# Side-chain replacements at a nanobody interface with elongation factor Ts

The target was bacterial elongation factor Ts.

Target sequence: MARTDEFKTLVNNIAMQIAAMSPRYVRREDIPESVIAHEREVFRAQALEEGKPEAVVDRIVEGRIEKFYQEACLLEQAFIRDEERTVDDIIKDAITRTGENMLVRRFARFQLGESLEA

Starting nanobody, numbered sequentially along its chain: QVQLQESGGGLVQAGGSLRLSCKASGIRSIIYQMTWYRQAPGKERELVALIYRSGRTYTVDSVKGRFTISRDNVQNTVYLEMNNLKPEDTAVYYCNAQILKNDREYWGQGTQVTVSS

All structures and outcomes were computed, not measured, with each effect derived by comparing predicted interfaces.

## CDR1 and CDR2 against the target's loop and helices

The first trial changed binder arginine 28 to tyrosine in CDR1, and relative to the starting design the variant was predicted to bind about the same. Arg28 had rested against Glu84 in a target loop, whereas the tyrosine only grazed target Glu83 and Glu84. The original contact apparently contributed little in this setting, and the starting design remained the current lead.

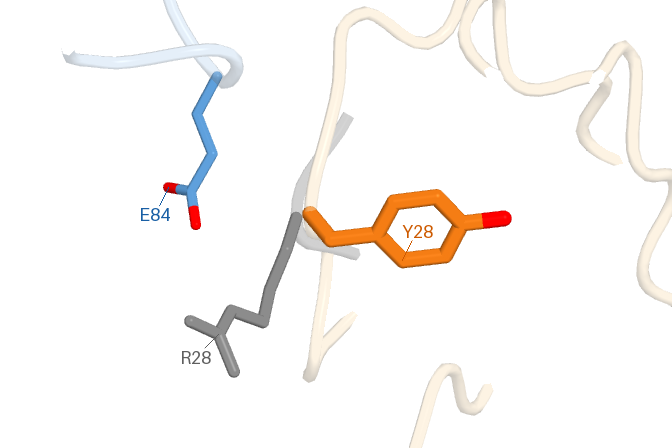
Arginine 28 to tyrosine beside target Glu84, with the old side chain in gray, the new one in orange and the target in blue. Here and below, any dashes link polar atoms that lie close in one sampled model; only those that persist from model to model count as bonds in the text.

After two CDR2 replacements, tyrosine 52 to asparagine and tyrosine 58 to tryptophan, the binder was expected to bind far more loosely. Tyr52 had lain against target Gly63 and Glu66, hydrogen bonding to the glycine backbone, while Tyr58 had met target Arg59. The variant could not be placed reliably and was discarded. A glycine leaves room on a helix for a ring to settle, so losing the ring at 52 may have mattered, as may the added bulk at 58.

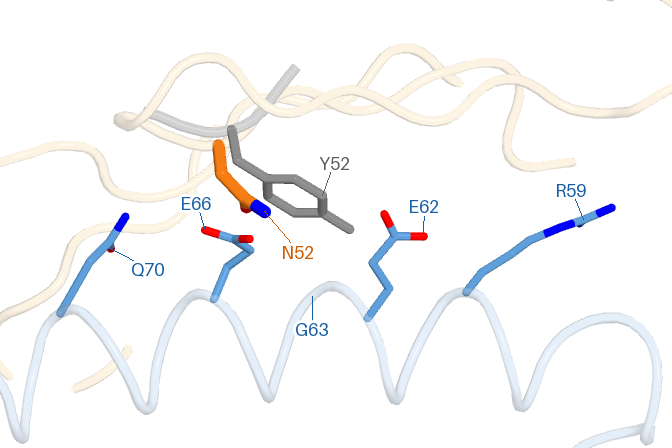
Tyrosine 52 to asparagine, with target Glu62, Gly63 and Glu66.

When given isoleucine 30 to leucine and tyrosine 58 to aspartate, the binder was predicted to bind the target better. Leu30 preserved the backbone hydrogen bond to target Glu83 and the contacts with Ala78, Arg85 and Thr86, though not with Glu84. Asp58 formed a salt bridge with target Arg59, against which the tyrosine had simply leaned. This charge pairing was a plausible source of the gain, but neither replacement was tested alone. Both passed into the current lead.

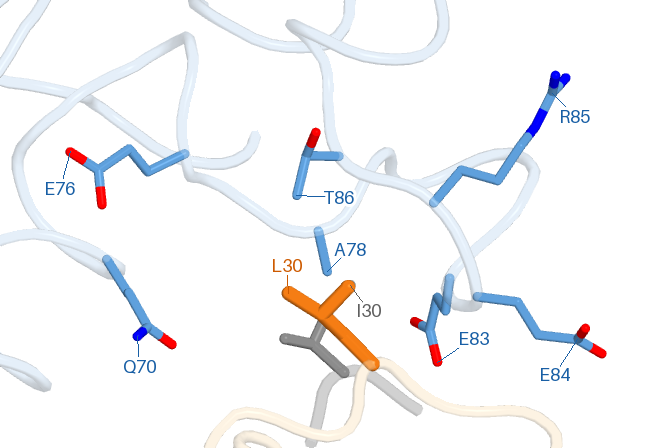
Isoleucine 30 to leucine, with target Ala78 and the stretch from Glu83 to Thr86.

The computed verdict on arginine 28 to leucine with serine 29 to phenylalanine was that binding worsened greatly. In the current lead, Arg28 now formed a salt bridge with target Glu84, and Ser29 lay at the fringe of target Glu83 and Glu84. No dependable arrangement emerged for the variant, which was dropped. Hydrophobic side chains probably suited this acidic loop poorly, although the trial could not divide the loss between them.

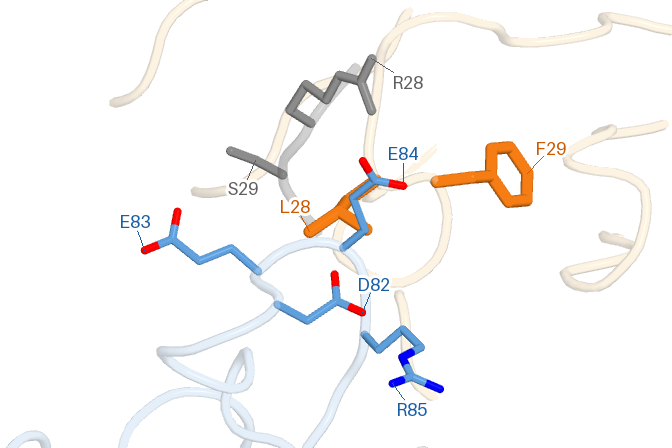
Arginine 28 to leucine and serine 29 to phenylalanine, laid onto the earlier design's pose beside target Asp82 to Arg85.

As for tyrosine 52 to phenylalanine with arginine 56 to lysine, the modelled binder ended up binding about as well as before. Phe52 lost the hydrogen bond to target Gly63 but still covered Gly63 and Glu66, suggesting that the hydroxyl was dispensable. Arg56 had formed salt bridges with target Glu62 and Glu66 while lying near the like charge of target Arg40. Lys56 kept the Glu62 bridge and contact with Glu66 without that close approach. Losses and gains may have cancelled, and the current lead was unchanged.

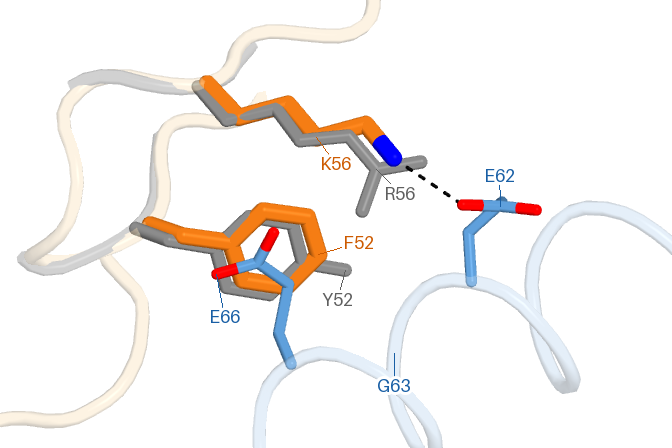
Tyrosine 52 to phenylalanine and arginine 56 to lysine, with target Glu62, Gly63 and Glu66.

## The CDR1 side chains

The main finding for arginine 28 to tyrosine, now made in the current lead, was that it greatly weakened the predicted interaction. The tyrosine again only brushed target Glu83 and Glu84, but this time it displaced a salt bridge to Glu84, and binder Leu30 also lost contact with target Arg85. A replacement that had been neutral had become costly, apparently because the arginine had taken on a larger role. Arg28 was retained.

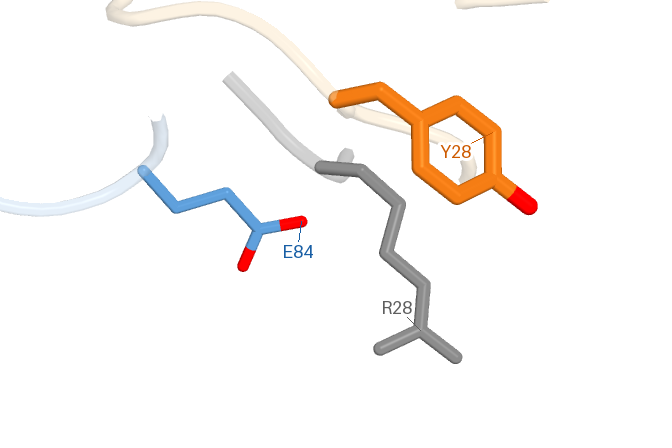
Arginine 28 to tyrosine, shown with target Glu84.

Relative to the current lead, a variant changing leucine 30 to phenylalanine was predicted to bind far worse. Phe30 kept the backbone hydrogen bond to target Glu83 and still met Ala78 and Thr86, but no longer lay against Arg85. The broad, rigid ring probably fitted this loop less well than a branched aliphatic side chain, and the leucine stayed.

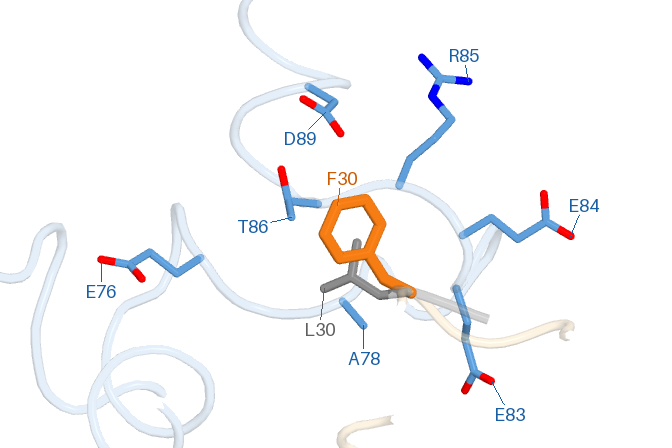
Leucine 30 to phenylalanine, with target Ala78, Glu83, Arg85 and Thr86.

After the replacement of tyrosine 32 by phenylalanine, the binder was expected to bind more tightly. Tyr32 had rested against target Gln70, whereas Phe32 also reached Glu66 and Lys67 on the same helix. These polar residues have hydrocarbon stems, and removing the hydroxyl may have let the ring settle against them without burying a polar group. Because it was made alone, this replacement could be credited with the gain, and it joined the current lead.

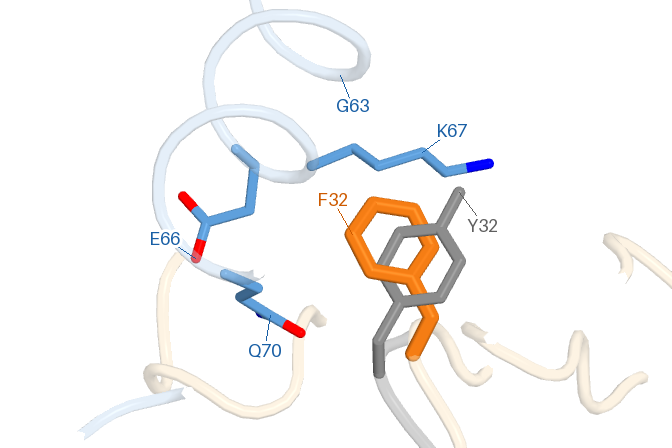
Tyrosine 32 to phenylalanine, with target Gly63, Glu66, Lys67 and Gln70.

## The surface around target Thr86 and the neighbouring helix

When given leucine 30 to asparagine and arginine 53 to tyrosine, the binder was predicted to bind far worse. Leu30 had been nestled among target Ala78, Glu84, Arg85 and Thr86, while Arg53 in CDR2 had touched Thr86 and formed a salt bridge with target Asp89. The variant's position on the target was too uncertain for its contacts to be read. A polar amide at 30 or a bulky ring at 53 could have been responsible, and neither was kept.

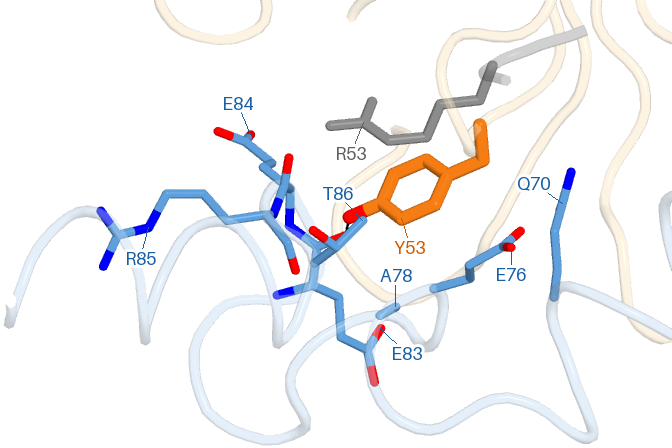
Arginine 53 to tyrosine, with target residues including Gln70, Glu84 and Thr86.

For arginine 28 to alanine, the computed verdict was much weaker binding. Alanine had neither the reach nor the charge to maintain the salt bridge with target Glu84, and no reliable complex was obtained. Together with the second tyrosine trial at this position, the result suggested that the charge pair had become an anchor for CDR1. The current lead kept its arginine.

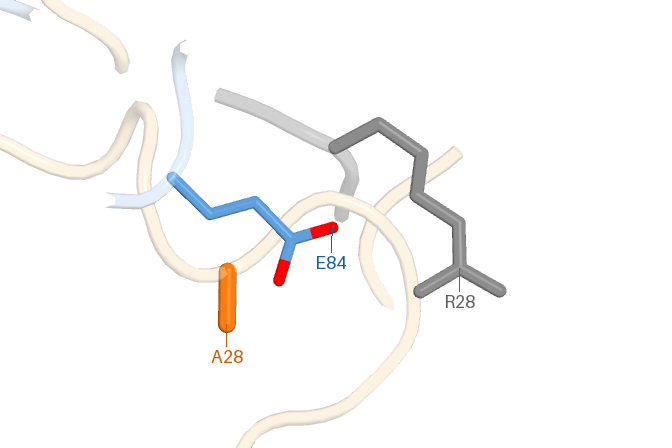
Arginine 28 to alanine, laid onto the earlier design's pose beside target Glu84.

As for leucine 30 to valine with tyrosine 52 to phenylalanine, the binder ended up with weaker predicted binding. Val30 retained the leucine's partners and its backbone hydrogen bond. Phe52 covered target Gly63 and Glu66 just as Tyr52 did, the tyrosine's hydrogen bond being already absent from the current lead. Binder Arg56 even gained close contact with target Glu66. The contacts therefore did not explain the loss, and the pair was set aside.

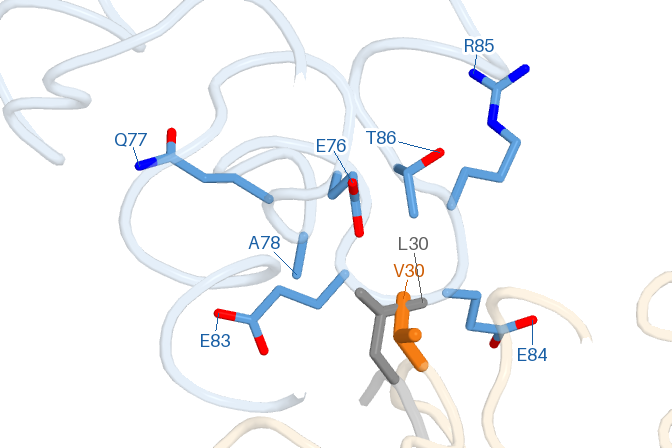
Leucine 30 to valine, with target Ala78 and Glu83 to Thr86.

The main finding for arginine 53 to serine with aspartate 58 to glutamate was that the pair weakened the modelled interaction. Ser53 exchanged the arginine's contacts with target Thr86 and Asp89 for a hydrogen bond to Gln70. Asp58 only skimmed target Arg59 in this model of the current lead, and the longer Glu58 made only marginal contact with Arg59 and Glu62. Binder Arg56 gained contact with target Glu66, but framework Leu47 lost its contact with target Arg59. Either replacement could have caused the decline, and neither was carried forward.

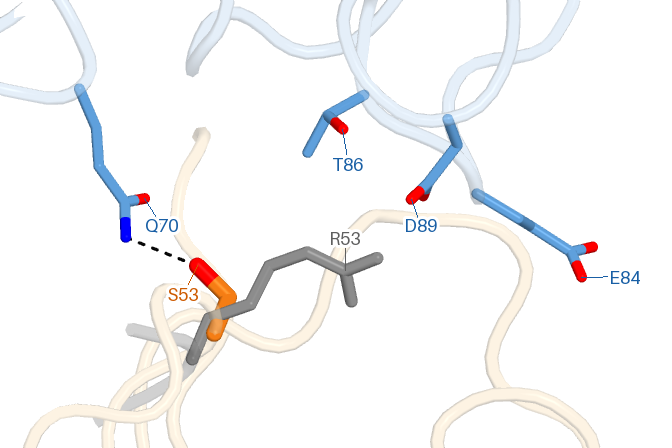
Arginine 53 to serine, with target Gln70, Glu84, Thr86 and Asp89.

Relative to the current lead, a variant combining arginine 53 to histidine and arginine 56 to lysine was predicted to bind better. His53 gave up the salt bridge to target Asp89 and lay only loosely near Gln70, Thr86 and Asp89. Lys56 kept the bridge to target Glu62 and rested against Glu66 instead of pairing with its charge, while binder Phe32 lost contact with target Gln70.

These changes, mostly losses, did not account for the gain, though they indicated that the Asp89 bridge was not essential. Lys56 had earlier appeared in a neutral pair, but with a different partner and background, so the credit could not be assigned to His53. Both replacements entered the current lead.

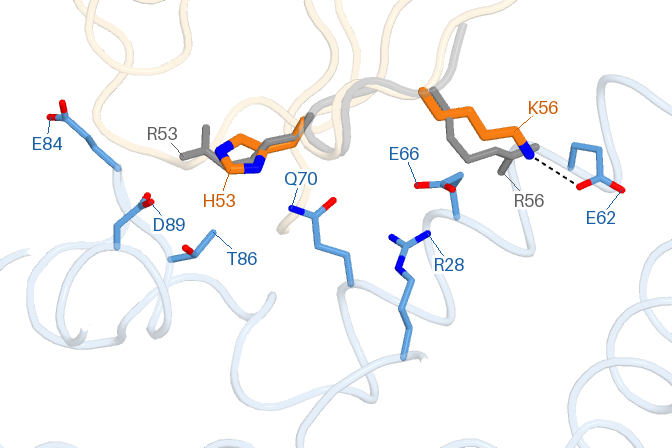
Arginine 56 to lysine and arginine 53 to histidine, with target Glu62, Glu66, Gln70, Thr86 and Asp89.

## CDR1 and CDR3 around target Glu83 and Lys67

After leucine 30 to isoleucine and isoleucine 99 to threonine, the binder was expected to bind much as before. Ile30 kept the backbone hydrogen bond to target Glu83 and the contacts with Arg85 and Thr86, trading Gln70 for Ala78 and Glu84. Position 99 in CDR3 made no lasting contact with either side chain, although binder Lys101 gained contact with target Glu83. The loop seemed to accept either isomer at position 30, and the current lead stood.

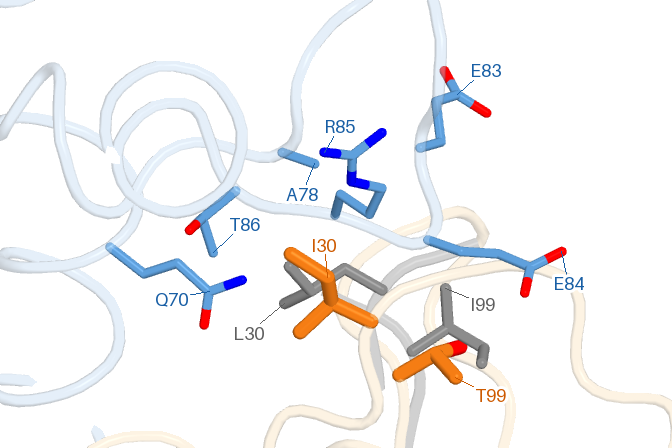
Leucine 30 to isoleucine and isoleucine 99 to threonine, with target Gln70, Ala78 and Glu83 to Thr86.

When given serine 29 to phenylalanine alone, the binder was predicted to bind far worse. The serine had made only glancing contact with target Glu83 and Glu84, yet the variant had no trustworthy placement and was rejected. A large ring may have crowded the target loop or distorted CDR1 between Arg28 and Leu30. A position could thus be tightly constrained while offering little direct contact.

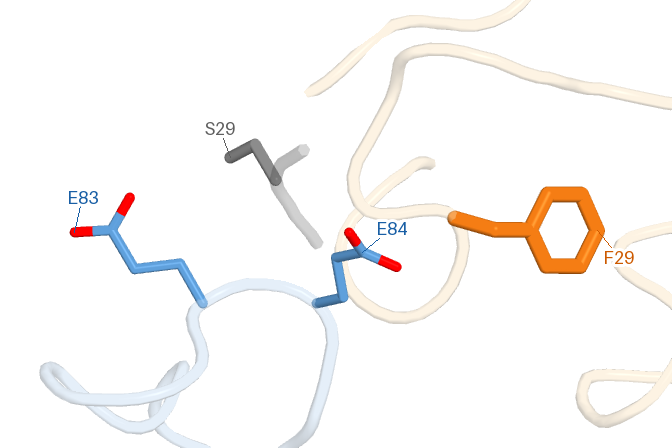
Serine 29 to phenylalanine, laid onto the earlier design's pose beside target Glu83 and Glu84.

The computed verdict on glutamine 98 to isoleucine was that binding held about steady. Neither side chain at this CDR3 position engaged the target consistently, which probably explained the tolerance. Binder Leu30 lost contact with target Arg85 without evident cost, a caution against blaming earlier declines on that contact alone. The replacement was not adopted.

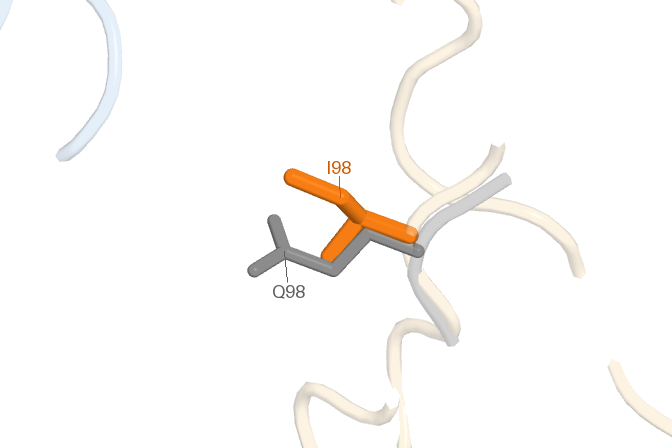
Glutamine 98 to isoleucine, with no target residue near enough to be drawn.

The main finding for aspartate 103 to glutamate was that it left the predicted interaction essentially unchanged. Both side chains formed a salt bridge from CDR3 to target Lys67, whose flexibility presumably absorbed the extra methylene group. The current lead retained Asp103.

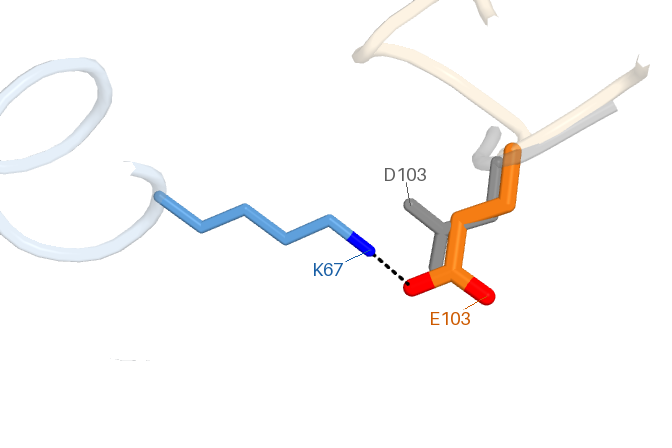
Aspartate 103 to glutamate, with target Lys67.

## The interface as a whole

The best design carried isoleucine 30 to leucine, tyrosine 32 to phenylalanine, arginine 53 to histidine, arginine 56 to lysine and tyrosine 58 to aspartate. It was predicted to bind far better than the starting nanobody, and its interface was modelled with confidence.

Final sequence: QVQLQESGGGLVQAGGSLRLSCKASGIRSLIFQMTWYRQAPGKERELVALIYHSGKTDTVDSVKGRFTISRDNVQNTVYLEMNNLKPEDTAVYYCNAQILKNDREYWGQGTQVTVSS

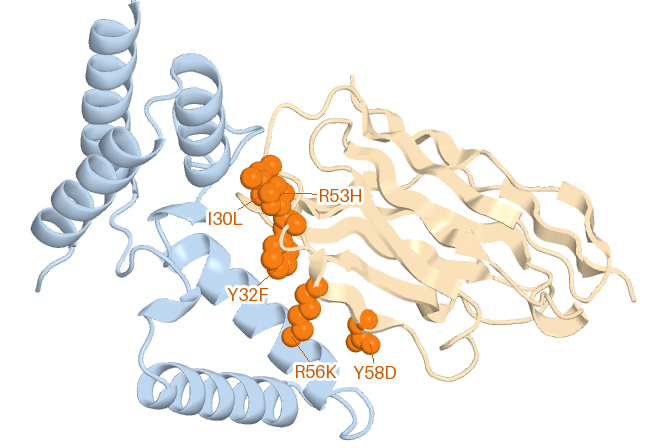
The whole final complex, with the target in pale blue, the binder in pale orange and the side chains that differ from the start as orange spheres.

At the target's acidic loop, the predictions favoured binder Arg28 paired with Glu84, the small Ser29 beside it, and leucine or isoleucine at position 30, lying against target Arg85 and Thr86 with its backbone bonded to Glu83. Along the helix they favoured aromatic rings, with Phe32 over target Glu66 and Lys67 and Tyr52 over Gly63 and Glu66.

Complementary charges surrounded these contacts: binder Lys56 faced target Glu62, Asp58 faced Arg59, and either acidic residue at 103 faced Lys67. Histidine served at 53 alongside Lys56, without a salt bridge of its own. Binder Leu47 against target Arg59, Ser54 bonded to Glu66, Leu100 against Lys67 and Gln70, and Lys101 paired with Glu83 completed the interface, but were never varied.

The predictions argued most clearly against removing Arg28 once its salt bridge had formed, and against placing phenylalanine at 29 or 30. Asparagine or valine at 30, asparagine at 52, tyrosine or serine at 53, and tryptophan or glutamate at 58 were disfavoured less certainly, since each was tried only in a pair.